User: The target is the medium subunit of a propanediol/glycerol family dehydratase. Where does this nanobody sit on it?

Target: MELTNELIEQITRLVVKELNKKAPIINKDDSDNKQYDSIFRDIQKSKRGMNRKEVVIGIGPAFGNVIKKTINDLEHVKVIKEIMAGIEEEGMLPRVIRVNKTSDVAFIGKEAANMSGSGVSIGIQSKGTAIIHQRDLYPLTNLELFPQAPLLTLDIYRQIGKNAARYAKGVQVKPIESKNDFTVRAKYQVKAALMHTRETEFVVTAKNSVDIGLI

Starting nanobody: EVQLLESGGGEVQPGGSLRLSCAASGFSISDQAMSWYRQAPGKQREWVSTIGQFGGLHYAESVKGRFTISRDNAKNTLYLQMSSLRAEDTAVYYCAAPRPGFLGSLGMPEESYLYWGQGTLVTVKP

The two are predicted to dock like this:
Amino acid sequence: MELTNELIEQITRLVVKELNKKAPIINKDDSDNKQYDSIFRDIQKSKRGMNRKEVVIGIGPAFGNVIKKTINDLEHVKVIKEIMAGIEEEGMLPRVIRVNKTSDVAFIGKEAANMSGSGVSIGIQSKGTAIIHQRDLYPLTNLELFPQAPLLTLDIYRQIGKNAARYAKGVQVKPIESKNDFTVRAKYQVKAALMHTRETEFVVTAKNSVDIGLI
Amino acid sequence: EVQLLESGGGEVQPGGSLRLSCAASGFSISDQAMSWYRQAPGKQREWVSTIGQFGGLHYAESVKGRFTISRDNAKNTLYLQMSSLRAEDTAVYYCAAPRPGFLGSLGMPEESYLYWGQGTLVTVKP
């Protein structure tokens, strides 16, 4: 068992090394570098929203930067647009922020909930793991959790947006059916660890959340 | 660069209808939220309606059911169809746009909108 885990770690490091050779050259020693390879731009420091119709989507530090697709190859731009569309379909107002201080999906969601005018948020990691959160909940709890990112489709991300908006309106919500598929978990275990590790490299614990837009 | 130009205002009897237009240039209205605001004499500017980036429609309670916001992406023009007009609707109407490329509808606060038209006057007779 220990040799199996150690072998997995060694393989993981080798795969990360190969993936980094294929990535565009980015100077990681430069603190400015975190923003240069992004499909999003920073607009302004995030502030707590005052509009009760607002639902904030918090994205992880690497979302749309070095990592541009979820673990099952959904484009980050398309994922965000589907979530936003789901919120709008329910008559609520989406806002997207980057959470820089953590890569943990629950703390991303909690930070976004604190910024959200309704107190309800969605947190999403670069690999696609998502949470619906609420300002009054403890950070490591949730309204809904979507831990198996490989099972999440664009249609499901749209439903996540709809459900978050419905929680924010205080109406009854039917949770999205969540499957725990061990076959999918085993297939994606190494890739998920690599993507999470890569995103964690972009965490800056003292850096404020920022509102984002498209370039 | 970015410009918003309202038109379609005028004088109307109570219960009447008007259609306001806002021609946009310098950006595509299909890429972001667009809003209408109004300002009655001696009052602060108030939010009227928003069309979201993805077509979500939002209305102030005072106009819900009477006003319809829409857009024509081919003409790059925002519309406000006003029906069942009341004396309280008398105001200068403005269209507004946020900074281009902002993800979200930005909501109701006036400070979220960077670009404003010159306004068009709607007068509903007493």
């Amino acid at each position: 068992m220990e040799l199996t885990n150690e072998l997995i770690e060694q393989i993981t490091r080798l795969v990360v090394k190969e993936l980094n050779k294929k990535a565009p050259i980015i100077n990681k020693d430069d603190s400015d570098n975190k923003q240069y390879d992004s499909i999003f731009r920073d607009i302004q420091k995030s502030k707590r929203g005052m509009n009760r119709k607002e639902v904030v989507i918090g994205i992880g530090p690497a979302f749309g930067n070095v990592i541009k697709k979820t673990i099952n190859d959904l484009e980050h731009v398309k994922v965000i647009k589907e979530i936003m569309a789901g919120i709008e379909e329910e008559g609520m107002l989406p806002r997207v922020i980057r959470v820089n201080k953590t890569s943990d999906v629950a703390f991303i969601g909690k930070e976004a909930a604190n910024m959200s005018g309704s107190g309800v948020s969605i947190g999403i990691q670069s690999k696609g793991t998502a949470i619906i959160h609420q300002r009054d909940l403890y950070p490591l709890t949730n309204l809904e959790l979507f831990p198996q990112a490989p099972l999440l489709t664009l249609d499901i991300y749209r439903q996540i947006g709809k459900n978050a908006a419905r929680y924010a309106k205080g109406v009854q919500v039917k949770p999205i059916e969540s499957k725990n598929d061990f076959t999918v978990r085993a297939k994606y275990q190494v890739k998920a660890a690599l993507m999470h590790t890569r995103e964690t490299e972009f965490v800056v614990t003292a850096k404020n959340s920022v509102d984002i837009g498209l370039i | 660069e970015v410009q918003l130009l309202e038109s379609g205002g005028g004088e109307v009897q109570p219960g009447g209808s008007l259609r306001l237009s806002c021609a946009a240039s310098g950006f595509s209205i299909s890429d972001q939220a667009m809003s209408w605001y109004r300002q009655a004499p001696g009052k602060q500017r108030e939010w009227v309606s928003t069309i979201g980036q993805f077509g979500g429609l939002h209305y102030a309670e005072s106009v819900k059911g009477r006003f319809t916001i829409s857009r024509d992406n081919a003409k790059n023009t925002l519309y406000l169809q006003m029906s069942s007009l009341r004396a309280e609707d008398t105001a200068v109407y403005y269209c507004a746009a946020p900074r281009p490329g902002f993800l979200g509808s930005l909501g109701m606060p006036e400070e979220s909108y960077l670009y404003w038209g010159q306004g068009t006057l709607v007068t509903v007779k007493p």

Advisor: It covers helix, strand and loop residues. CDR2 meets the target helix around Glu88, while CDR3 lies against strands carrying Arg41, Pro94 and Ile212. Numbering is sequential along each chain. All structures and binding outcomes here are computed, with nothing measured experimentally.

User: Each step is compared with the incumbent, the best design so far. What does P109D do?

Advisor: Predicted affinity is about unchanged. Neither proline nor aspartate at this CDR3 position keeps a steady hold on the target, and the start remains the incumbent.

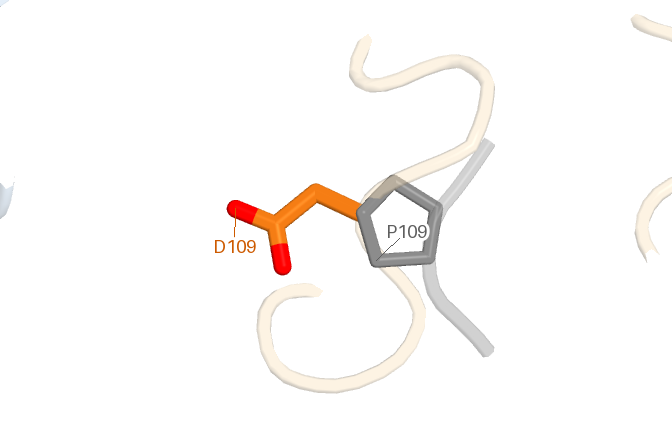
P109D is shown with the old side chain gray and the new orange, while target residues, blue in close-ups, are too distant to appear. Each close-up shows one of several predicted models, with close polar atoms joined by dashes; a bond that most other predictions lack is treated as absent in the text.

User: What about F102L?

Advisor: It ranks lower. Phe102 in CDR3 rests against target Ile43 and Asp211. The leucine variant cannot be placed reliably, so it is only an inference that the broad ring covers this surface better. Phenylalanine stays.

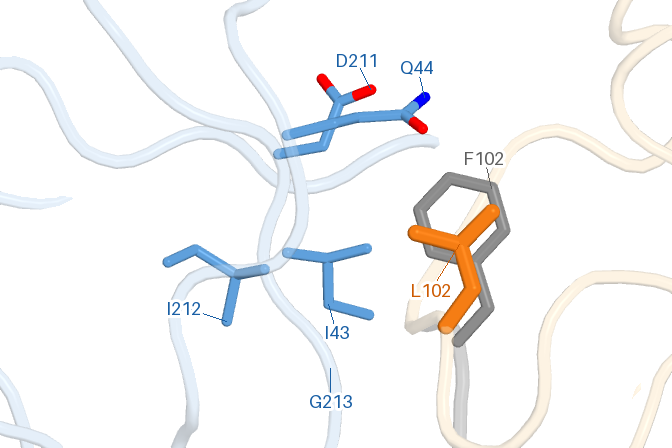
F102L is shown with target Ile43, Gln44 and Asp211.

User: And next door, L103F?

Advisor: Predicted affinity falls. The binder's Leu103 nestles among target Phe40, Met84, Val96 and Ile212 through Leu214, with a backbone hydrogen bond to Ile212. A rigid ring may fit this hydrophobic patch poorly, though the variant's pose is uncertain. Leucine is kept.

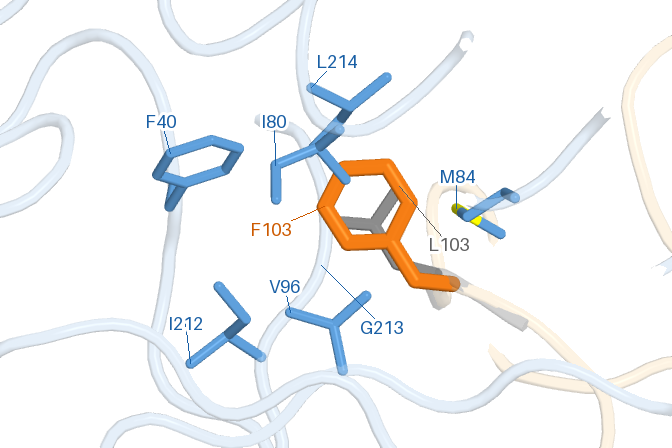
L103F appears among target Phe40, Met84, Val96, Ile212 and Leu214.

User: How does F54L fare in CDR2?

Advisor: It is predicted to bind more weakly and is dropped. The binder's Phe54 lies along target Lys81, Met84, Ala85 and Glu88. Shorter, branched leucine may span this helix face less well, but no dependable pose confirms that.

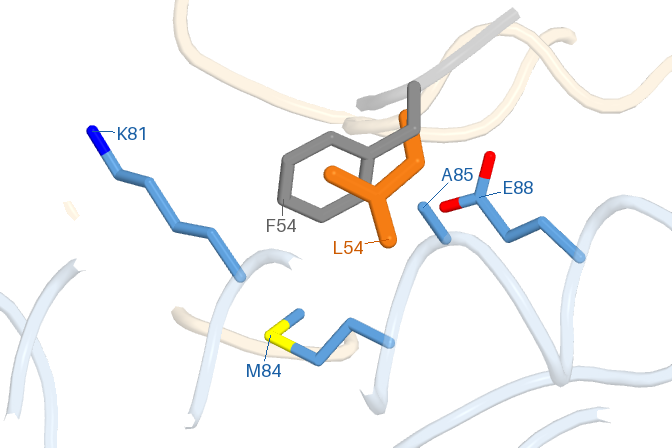
F54L is laid onto the earlier pose beside target Lys81, Met84, Ala85 and Glu88.

User: What happens with L106F?

Advisor: The swap is predicted to impair binding, so leucine remains. Leu106 in CDR3 has no steady target partner and the variant's placement is unclear, so contacts do not explain the result.

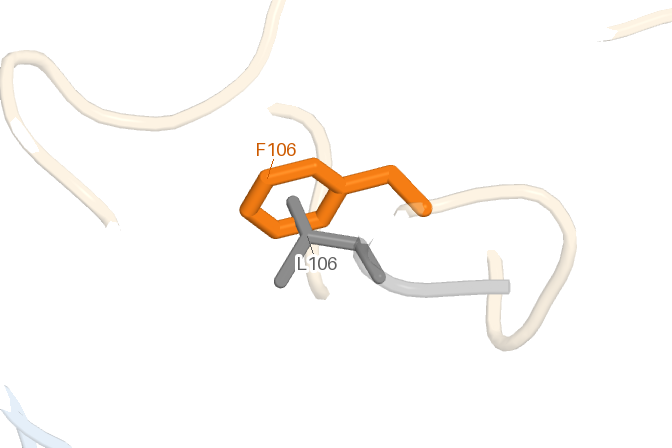
L106F is shown with no target residue near enough to draw.

User: And G52Y?

Advisor: This variant ranks lower and is set aside. Gly52 in CDR2 only grazes target Glu88, but the next four binder residues all hydrogen-bond to that glutamate through their backbone. Tyrosine might disturb this arrangement, although its pose is unresolved.

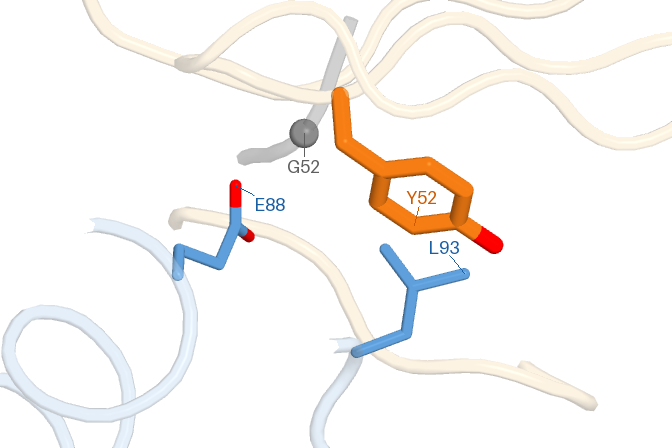
G52Y is shown near target Glu88 and Leu93.

User: What does G101L do?

Advisor: It is predicted to diminish binding. Gly101 in CDR3 forms a backbone-to-backbone hydrogen bond with target Leu214. A side chain could hinder that close approach, but the variant has no trustworthy pose. The start is still the incumbent.

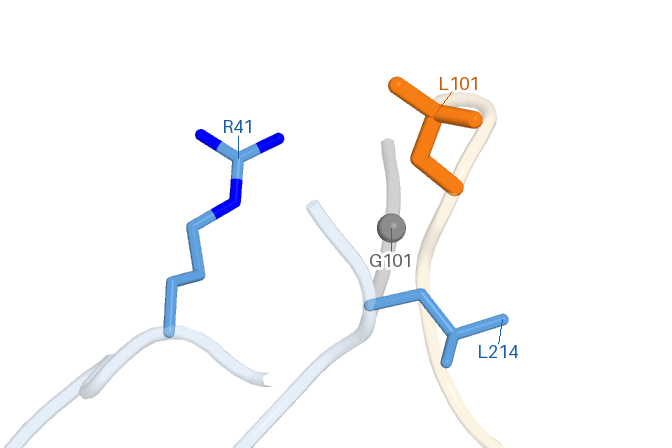
G101L appears beside target Arg41 and Leu214.

User: How about H58Y?

Advisor: Predicted affinity rises. His58 in CDR2 leans on target Gly91 and Leu93. Tyrosine keeps both contacts and adds a hydrogen bond to the backbone of target Met92, plausibly because its hydroxyl reaches farther toward that loop. This becomes the incumbent.

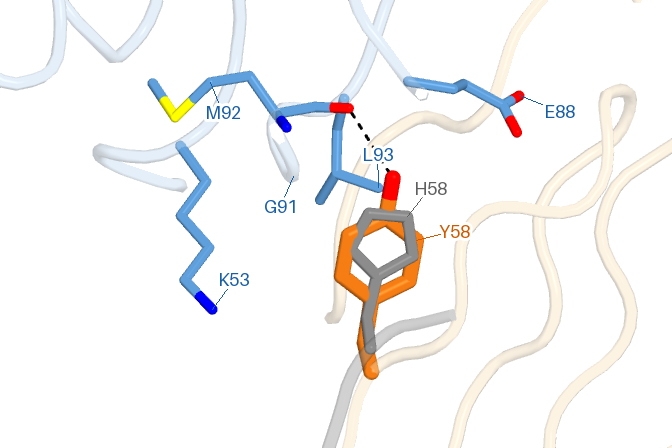
H58Y is shown with target Gly91, Met92 and Leu93.

User: What follows from S112Y?

Advisor: The design is predicted to bind more tightly. Ser112 in CDR3 has no lasting target contact, whereas tyrosine reaches target Gln44. The added packing may outweigh a new, potentially repulsive approach of the binder's framework Lys64 to target Lys53. The incumbent now carries H58Y+S112Y.

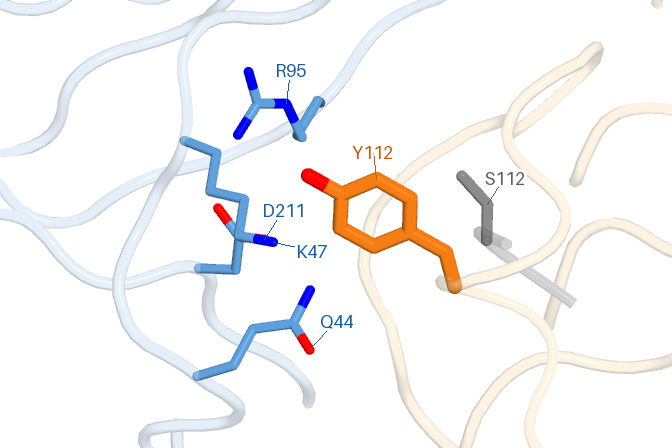
S112Y appears with target Gln44, Lys47, Arg95 and Asp211.

User: And G52H on that background?

Advisor: Predicted affinity falls sharply, so glycine stays. Its light touch on target Glu88 gives way to a pose too uncertain to interpret. Both histidine and tyrosine fare poorly here, suggesting that CDR2 lacks room for a ring or needs glycine's backbone freedom.

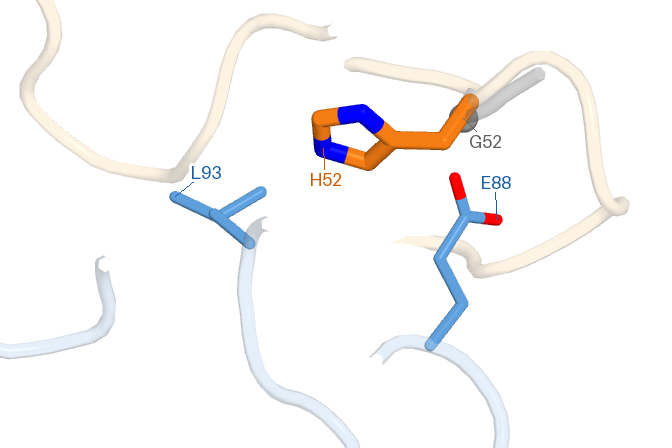
G52H is laid onto the earlier pose near target Glu88 and Leu93.

User: What about G101V?

Advisor: It ranks far lower. The pose shifts, and valine merely brushes target Gly213 and Leu214, without glycine's backbone bond. The binder's Leu103 also loses target Phe40, and its Ser105 loses hydrogen bonds to target Glu88 and Pro94. As with leucine, bulk here seems to unseat the loop. Glycine is retained.

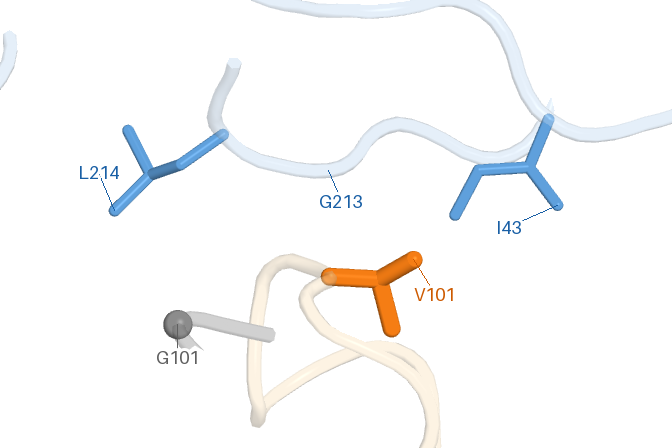
G101V is shown near target Ile43, Gly213 and Leu214, with the old binder laid onto the new pose.

User: How does E111T compare?

Advisor: This swap is predicted to impair binding and is discarded. In the incumbent, Glu111 of CDR3 forms a salt bridge with target Lys47. Threonine, short and uncharged, makes no steady contact, so the lost charge pairing is the likely cost.

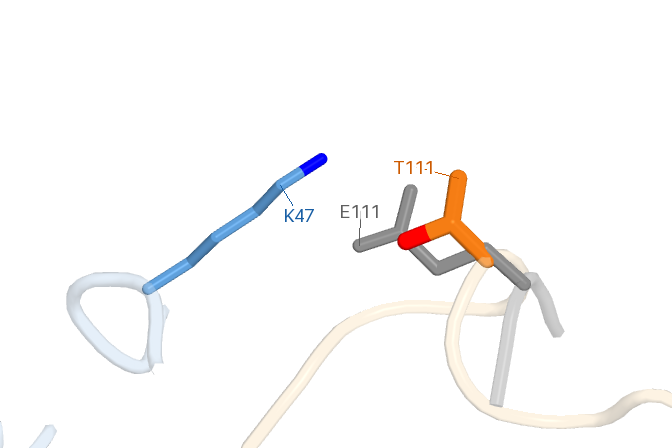
E111T is shown beside target Lys47.

User: And G56K?

Advisor: It ranks about level, leaving the incumbent in place. Lysine preserves this CDR2 position's backbone bond to target Glu88 and adds packing against it. Meanwhile, binder Gly55 loses its bond to that glutamate, binder Tyr58 stops packing against target Met92, and binder Lys64 parts from target Lys53. Gains and losses may cancel.

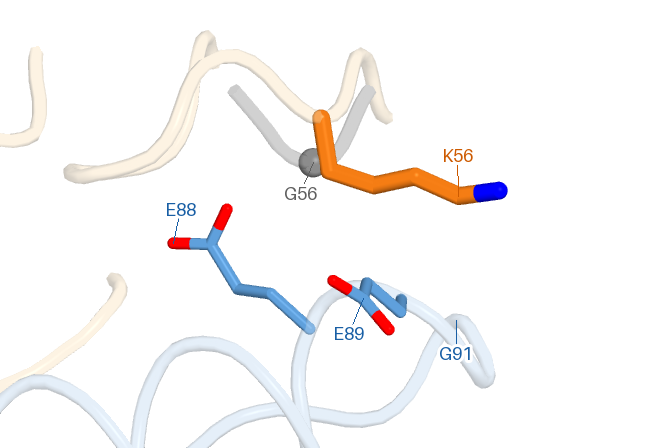
G56K appears with target Glu88, Glu89 and Gly91.

User: What does the reversal, Y58H, do?

Advisor: Predicted affinity falls. Histidine still touches target Gly91, Met92 and Leu93 but lacks the hydrogen bond to Met92's backbone. That supports the bond as the source of tyrosine's advantage, and tyrosine stays.

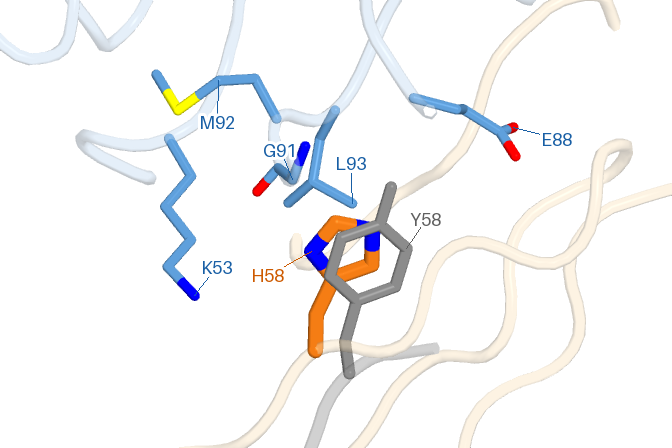
Y58H is shown against target Gly91, Met92 and Leu93.

User: How does F54M fare?

Advisor: It is predicted to boost binding and joins the incumbent. Methionine keeps phenylalanine's four helix partners and the backbone bond to target Glu88, while neighbouring binder Gln53 gains contact with target Met84. A long, flexible, unbranched chain may follow the helix better than either a ring or leucine.

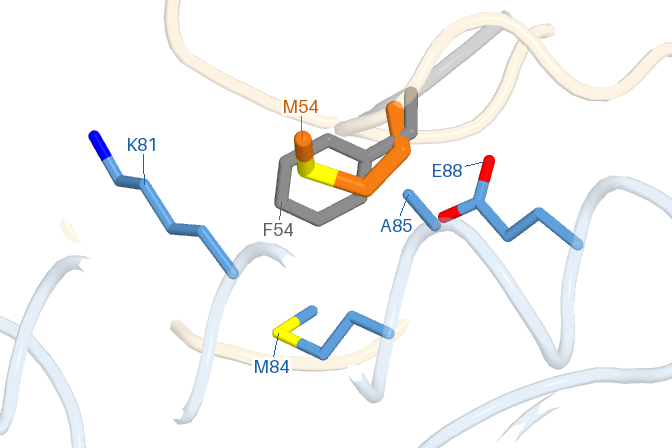
F54M appears beside target Lys81, Met84, Ala85 and Glu88.

User: What does L106F do in this setting?

Advisor: Predicted binding hardly changes, so leucine stays. The binder's Leu106 now touches target Leu93, and phenylalanine trades that for target Arg95, perhaps an even exchange. The same swap ranks lower in the starting design, so its effect appears to depend on the background.

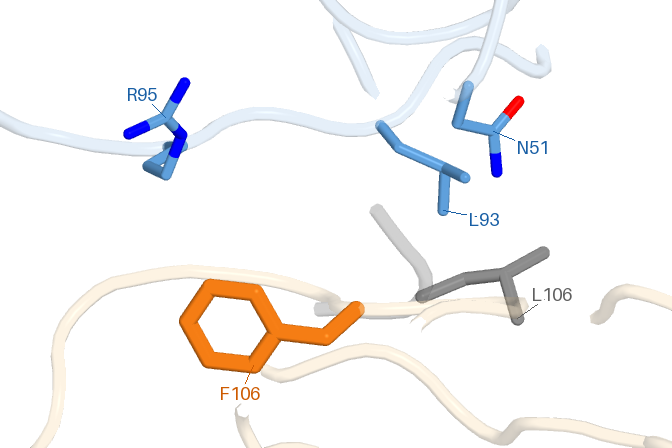
L106F is shown with target Asn51, Leu93 and Arg95.

User: And R99N?

Advisor: It ranks higher and is carried forward. Asparagine at this CDR3 position keeps arginine's packing against target Ile43 and adds a hydrogen bond to target Arg41. A neutral polar group probably suits that positive neighbour better than another positive charge.

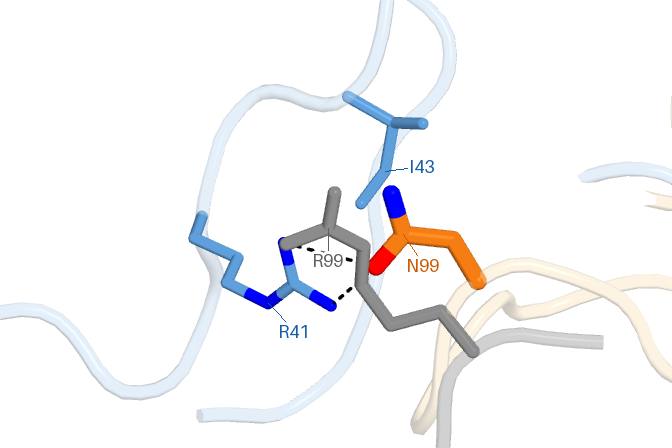
R99N appears beside target Arg41 and Ile43.

User: Which design is best overall?

Advisor: The one carrying F54M+H58Y+R99N+S112Y, which ranks far higher than the start.

Its sequence: EVQLLESGGGEVQPGGSLRLSCAASGFSISDQAMSWYRQAPGKQREWVSTIGQMGGLYYAESVKGRFTISRDNAKNTLYLQMSSLRAEDTAVYYCAAPNPGFLGSLGMPEEYYLYWGQGTLVTVKP

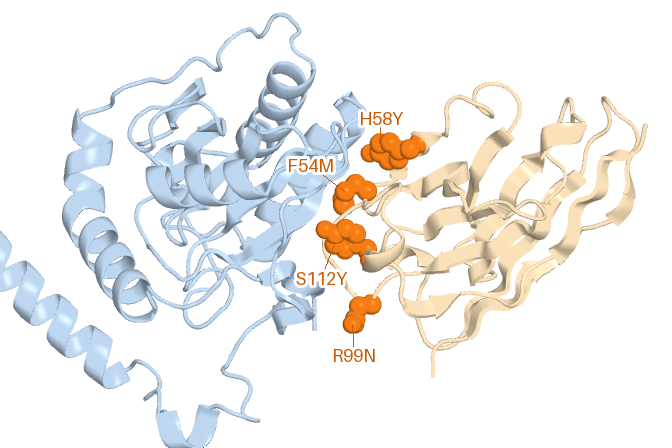
The whole final complex is shown with the target pale blue, the binder pale orange and side chains that differ from the start as orange spheres.

User: What does this target want from a binder?

Advisor: In CDR2, the predictions favor backbone hydrogen bonds from positions 53 to 56 to target Glu88, flexible methionine at 54 along the helix, and tyrosine at 58 reaching the backbone of target Met92.

In CDR3, they favor an aromatic ring at 102, leucine at 103 in the hydrophobic patch, and neutral, polar asparagine at 99 beside target Arg41. Binder positions 100, 101, 103 and 105 supply backbone bonds to the target's strands. Glutamate at 111 and tyrosine at 112 are also preferred, though their contacts are not evident in the final model.

They disfavor bulk in place of the binder's Gly52 or Gly101, leucine at 54 or 102, and phenylalanine at 103. At these last three positions, hydrophobicity alone seems insufficient without a matching shape.